The starting design was a 93-residue minibinder modelled against an archaeal acylphosphatase, where it sat along an exposed strand and the helix beside it.

Target sequence: MTDCVKTAIIRIGWGTLDEELITAEVRFSGKVQGVNFRRNASYVSARYGVTGWIRNAEDGTVEACFSGTKTSVMEVIRECRDLPGAMVSGSQVRLANYTDYREFSIRR

Starting binder sequence: LSPAQRKVIEATRRRLEENAGGRYEVESVTIERGSDGEDILNVILLVPADISNKEYDRINDESMSIIEESIRDRPELKAVGEPSPSLQINRKQ

All structures and binding effects described here were computed, not measured.

The binder's strand 3 ran antiparallel to the target's strand, with P85, L87 and I89 making backbone hydrogen bonds to target L95, V93 and S91. Binder helix 2 lay alongside, where D57, D61 and E68 formed salt bridges with target R81, R78 and K70, and M64 rested against target V93 and L95. Binder D36, E38, I40, S84 and S86 gathered around target R94. Each candidate was made from the incumbent, the best design up to that point, and compared with it.

R91I appeared to impair predicted binding severely and was dropped. Binder R91, on strand 3, had lain against target S89 and hydrogen-bonded to its backbone. With isoleucine, the complex could not be modelled reliably. A short, branched hydrocarbon has no side-chain donor, so this end of the strand may need arginine's reach and polarity.

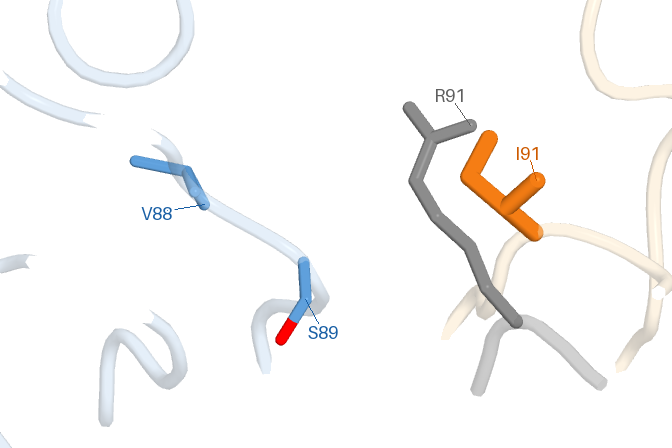
R91I beside target V88 and S89, with the old side chain in gray, the new one in orange and target residues in blue. Only one of the repeated predictions is pictured each time, with dashes for its possible hydrogen bonds; the text goes by what most predictions agree on, which may be fewer bonds.

Benchmarked against the incumbent, the D61I candidate ranked far lower for predicted binding and was discarded. Binder D61, on helix 2, had formed a salt bridge with target R78, and the mutant had no dependable placement on the target. Replacing a carboxylate with a hydrocarbon probably left that arginine poorly compensated.

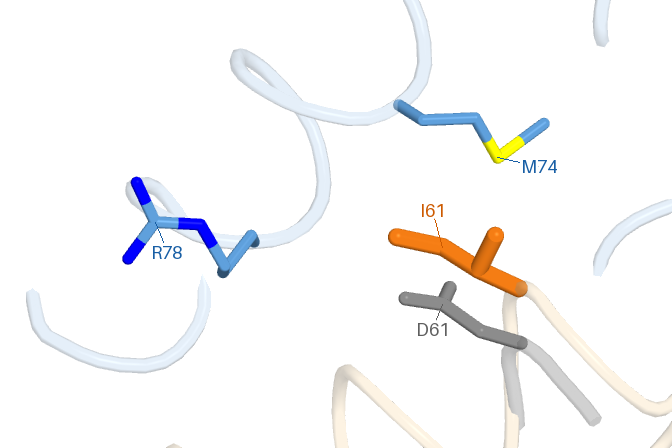
D61I with target M74 and R78.

The modelled interaction of the N53D candidate lost much of the incumbent's strength, so N53 stayed. This helix 2 asparagine had touched target D82 and hydrogen-bonded to it. Aspartate is almost the same shape, but trades the amide donor for a negative charge. Repulsion from target D82 would explain why no convincing binding mode emerged.

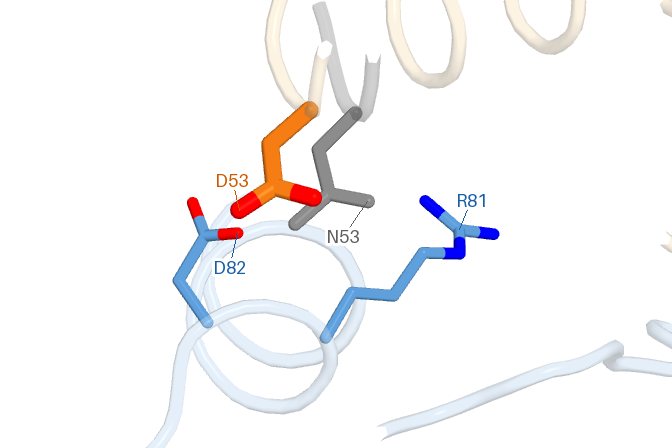
N53D with target R81 and D82.

For D57W/E68Y, predicted binding was much lower, and neither mutation was kept. On helix 2, D57 gave up its salt bridge to target R81 and its contact with R78, and the tryptophan lay against target R81, V88, G90 and S91. E68 lost its salt bridge to target K70, although the tyrosine touched K70 and L95 and hydrogen-bonded to target E20.

The binder also shifted. Its D61 gained a salt bridge to target R81, but N53 and S86 lost their hydrogen bonds to target D82 and Q92, and Y56 came off target R81. The aromatic contacts seemingly could not replace the charge pairs, though neither mutation was isolated.

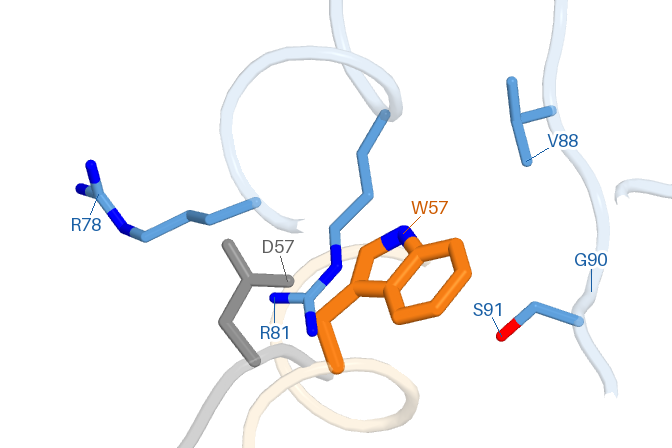
D57W with target R78, R81, V88, G90 and S91.

N53H/L87H appeared to weaken modelled binding sharply and was rejected. Binder N53 had hydrogen-bonded to target D82, and L87 had paired backbone to backbone with target V93. The double mutant could not be placed with confidence. Histidine can make the same backbone bonds as leucine, so any harm at 87 presumably came from fitting a polar ring there, but either mutation could have been responsible.

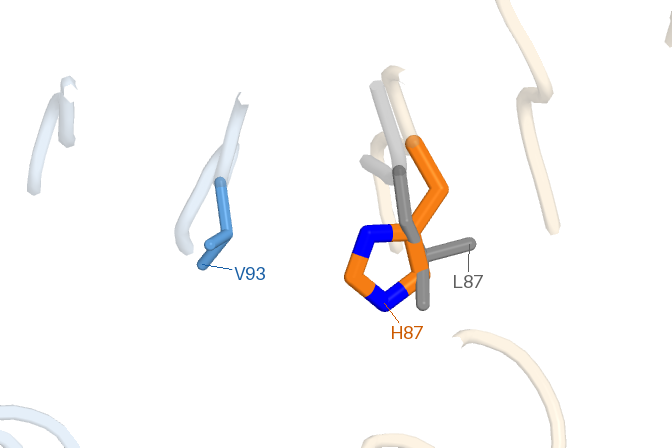
L87H with target V93, the variant overlaid on the earlier design's pose.

Against the incumbent, S2A/G34A ranked higher for predicted binding and became the new incumbent. Binder position 2, in a loop, had no persistent target contact before or after. Position 34, on strand 1, went from none to a glancing contact with target R94. So little contact hardly explains the gain. Alanine restricts the backbone more than glycine and may have steadied the strand, but the two mutations were not tested separately.

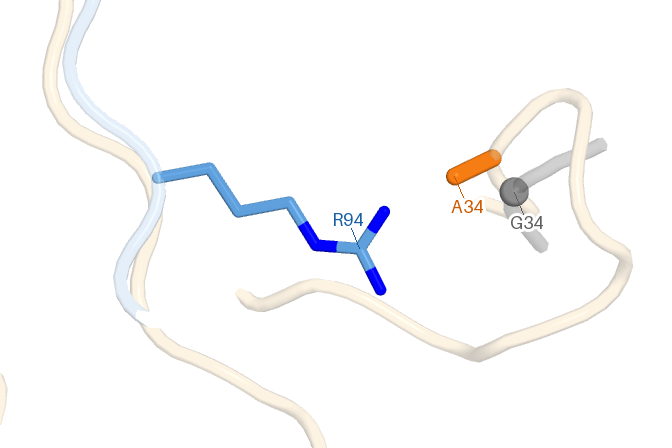
G34A with target R94.

The interaction predicted for N42F was far weaker than the incumbent's, and the mutation was set aside. Binder N42, on strand 2, had only grazed target Q92, yet with phenylalanine the model found no reliable arrangement. The old contact says little about why, though a large nonpolar ring may have crowded this polar spot.

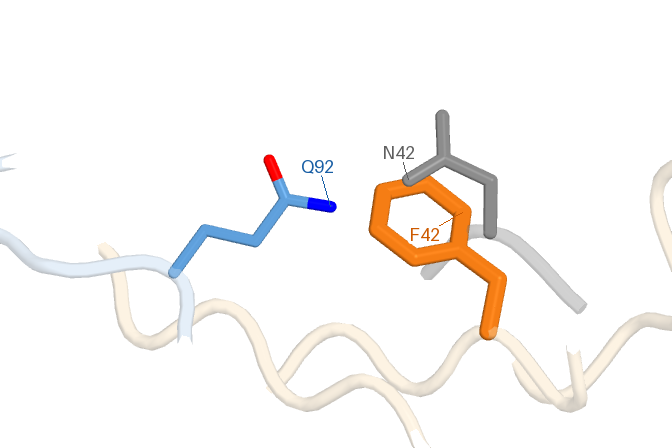
N42F with target Q92.

For M64N/R91L, computed binding fell steeply, and the incumbent stood. Binder M64 had covered target V93 and L95, while R91 had hydrogen-bonded to the backbone of target S89. No trustworthy complex was obtained. Asparagine is short and polar for a hydrophobic patch, and leucine lacks arginine's donors. Since R91I alone had been very costly, the loss could not be pinned on position 64.

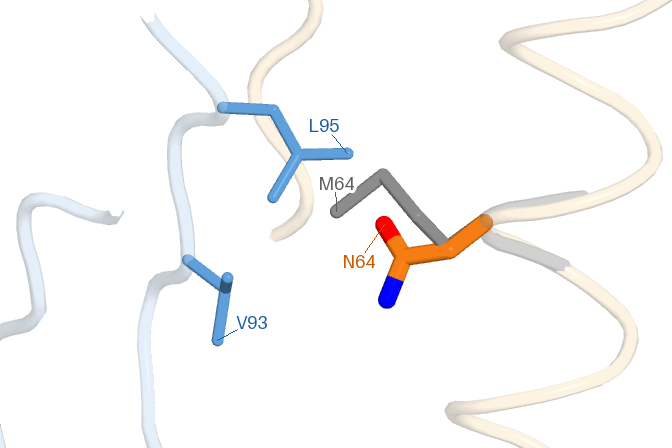
M64N with target V93 and L95, the variant overlaid on the earlier design's pose.

R91F appeared to reduce predicted binding drastically and was not retained. The arginine's contact and hydrogen bond with target S89 again gave way to an uncertain placement. Aromatic bulk served no better than the aliphatic side chains, suggesting that position 91 needed polarity or charge more than hydrophobic surface.

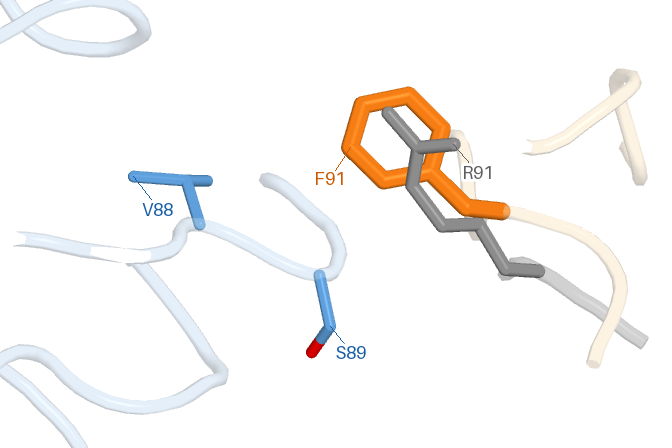
R91F with target V88 and S89.

Compared with the incumbent, S84L/S86W ranked far lower for predicted binding and was discarded. Both serines sat on strand 3, where S84 hydrogen-bonded to target R94, and S86 touched R94 and hydrogen-bonded to target Q92. The candidate had no well-defined binding mode. Losing the hydroxyls, adding bulk beside the paired strands, or both could account for this, and the individual effects remained unknown.

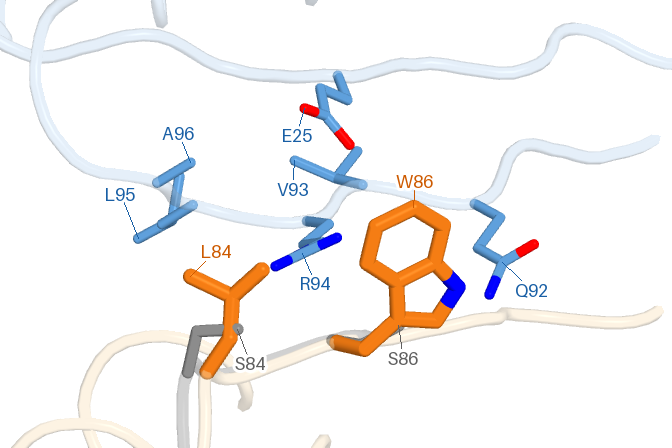
S84L/S86W with target E25 and Q92 through A96, the variant overlaid on the earlier design's pose.

The modelled interaction of the I89N candidate fell far short of the incumbent's, so it went no further. Binder I89 had paired with target S91 through its backbone, and the mutant could not be positioned reliably. Asparagine keeps those backbone groups, but is polar and a poorer strand former, so it may have unsettled the strand that presented them.

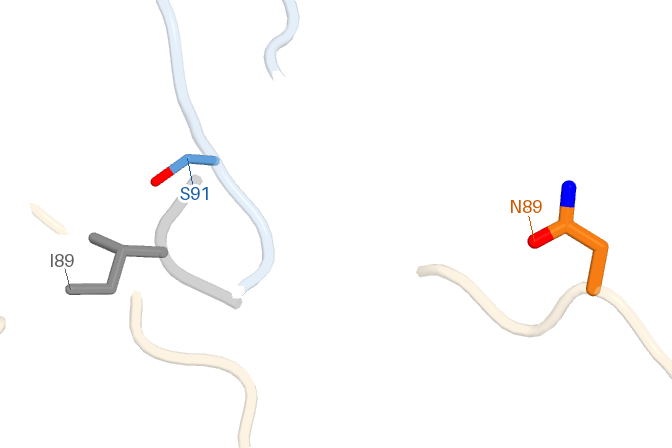
I89N with target S91.

For D57E, predicted binding was higher, and this candidate took over as incumbent. Binder D57 had touched target R78 and formed a salt bridge with R81, but sat close to the like charge of target D82. Glutamate kept both interactions, added packing against R81 and no longer showed that unfavorable pairing. Its extra methylene probably let the carboxylate find a better position. Nearby, binder Y56 lost contact with target G90 but gained a hydrogen bond to target S91, and binder R91 now paired backbone to backbone with target S89.

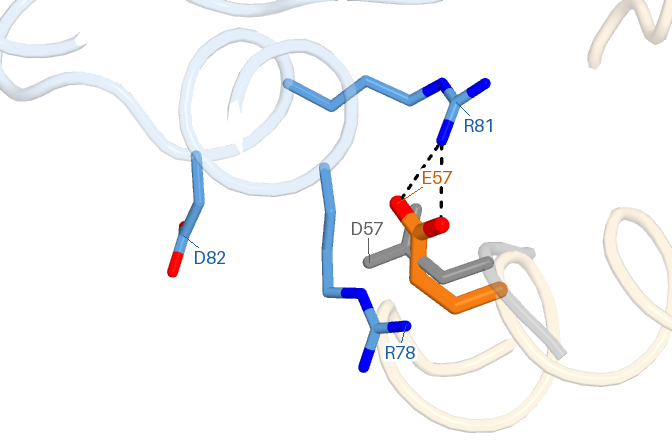
D57E with target R78, R81 and D82.

I89V appeared to improve predicted binding greatly and was carried forward. Valine preserved the backbone hydrogen bond to target S91, and binder N60 came into contact with target R81. These modest changes do not fully explain so large a gain. Unlike asparagine, valine retains isoleucine's nonpolar, β-branched character, and being one carbon smaller it may have let helix 2 settle closer to the target.

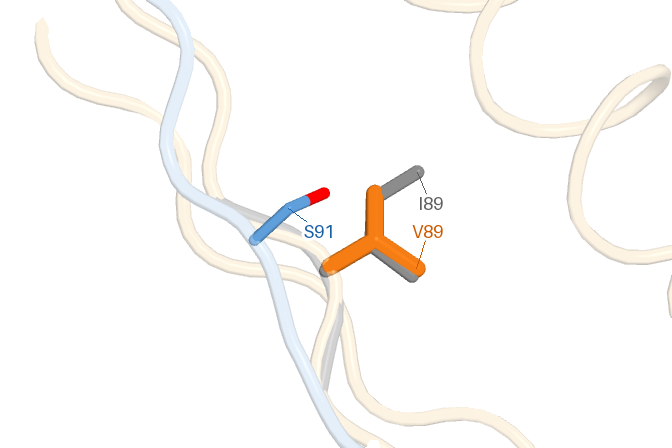
I89V with target S91.

Benchmarked against the new incumbent, E38L/L87Q ranked much lower for predicted binding and was dropped. Binder E38, on strand 2, had formed a salt bridge with target R94, and L87 had paired with target V93. The mutant's placement was unresolved. Leucine removed a countercharge for R94, while glutamine put a polar group at a hydrophobic strand position. Either was a plausible cause, as L87H had also come paired with another mutation.

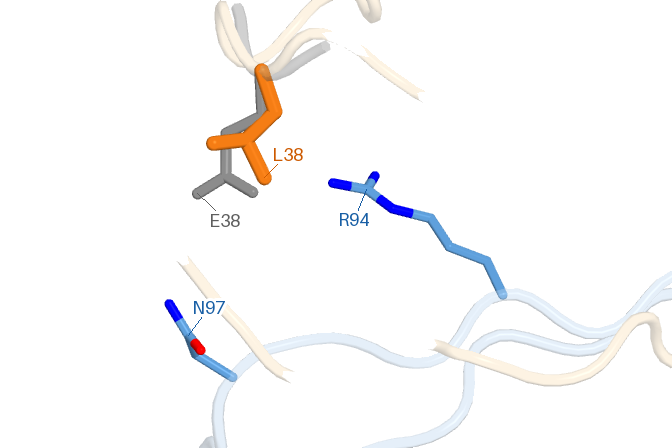
E38L with target R94 and N97, the variant overlaid on the earlier design's pose.

The interaction computed for E68F lost strength against the incumbent, and glutamate was retained. Binder E68 had formed a salt bridge with target K70 and touched L95, whereas phenylalanine lay against target W14 and G15. Binder M64 also left target L95 for W14, and S84 lost its hydrogen bond to target R94. The ring found nonpolar partners, but apparently at the expense of better contacts. Like tyrosine earlier, it could not supply a countercharge for the lysine.

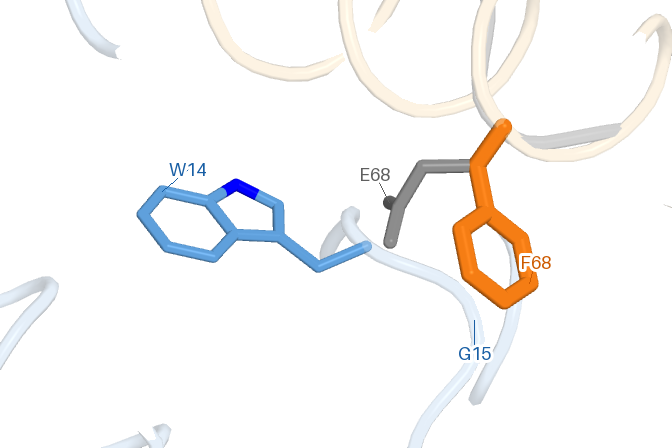
E68F with target W14 and G15, the old binder overlaid on the new pose.

For Q88F, predicted binding was far lower, leaving the incumbent in place. Binder Q88, on strand 3, had rested against target Q92, and phenylalanine spread across target G90, S91 and Q92. The wider contact does not explain the loss, although a nonpolar ring may be a poor match for that largely polar surface.

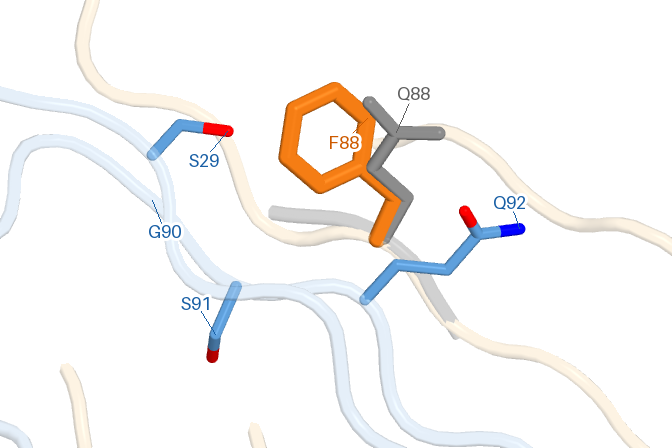
Q88F with target S29, G90, S91 and Q92.

The best design overall was S2A/G34A/D57E/I89V. It ranked far above the start for predicted binding, and its interface was modelled with confidence.

Final binder sequence: LAPAQRKVIEATRRRLEENAGGRYEVESVTIERASDGEDILNVILLVPADISNKEYERINDESMSIIEESIRDRPELKAVGEPSPSLQVNRKQ

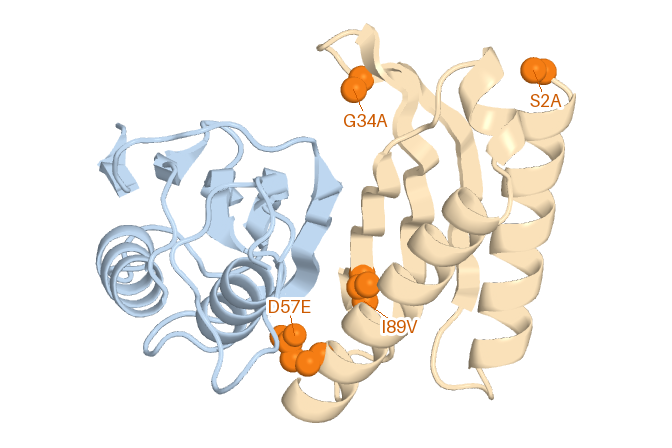
The final complex, with the target in pale blue, the binder in pale orange and side chains that differ from the start as orange spheres.

The predictions favor a binder that pairs a strand with target S89 through L95, using the backbones of binder positions 85, 87, 89 and 91. Side chains mattered even there, with valine preferred at 89 and arginine at 91. Leucine at 87, serines at 84 and 86, and methionine at 64 over target V93 and L95 look worth keeping, though they were only changed in pairs.

Around that strand, the models favor complementary charges and hydrogen bonds: binder D36 and E38 for target R94, E57 for R81, E68 for K70, and a neutral amide at 53 for D82. Binder Y56 and N60 added support at target R81. Aspartate also beat isoleucine at 61, although its salt bridge to target R78 was not among the final contacts. The changes to avoid, by these predictions, are acids close to target D82, hydrophobic replacements for charged interface residues, asparagine at 89, and aromatic rings at 42 or 88 near target Q92.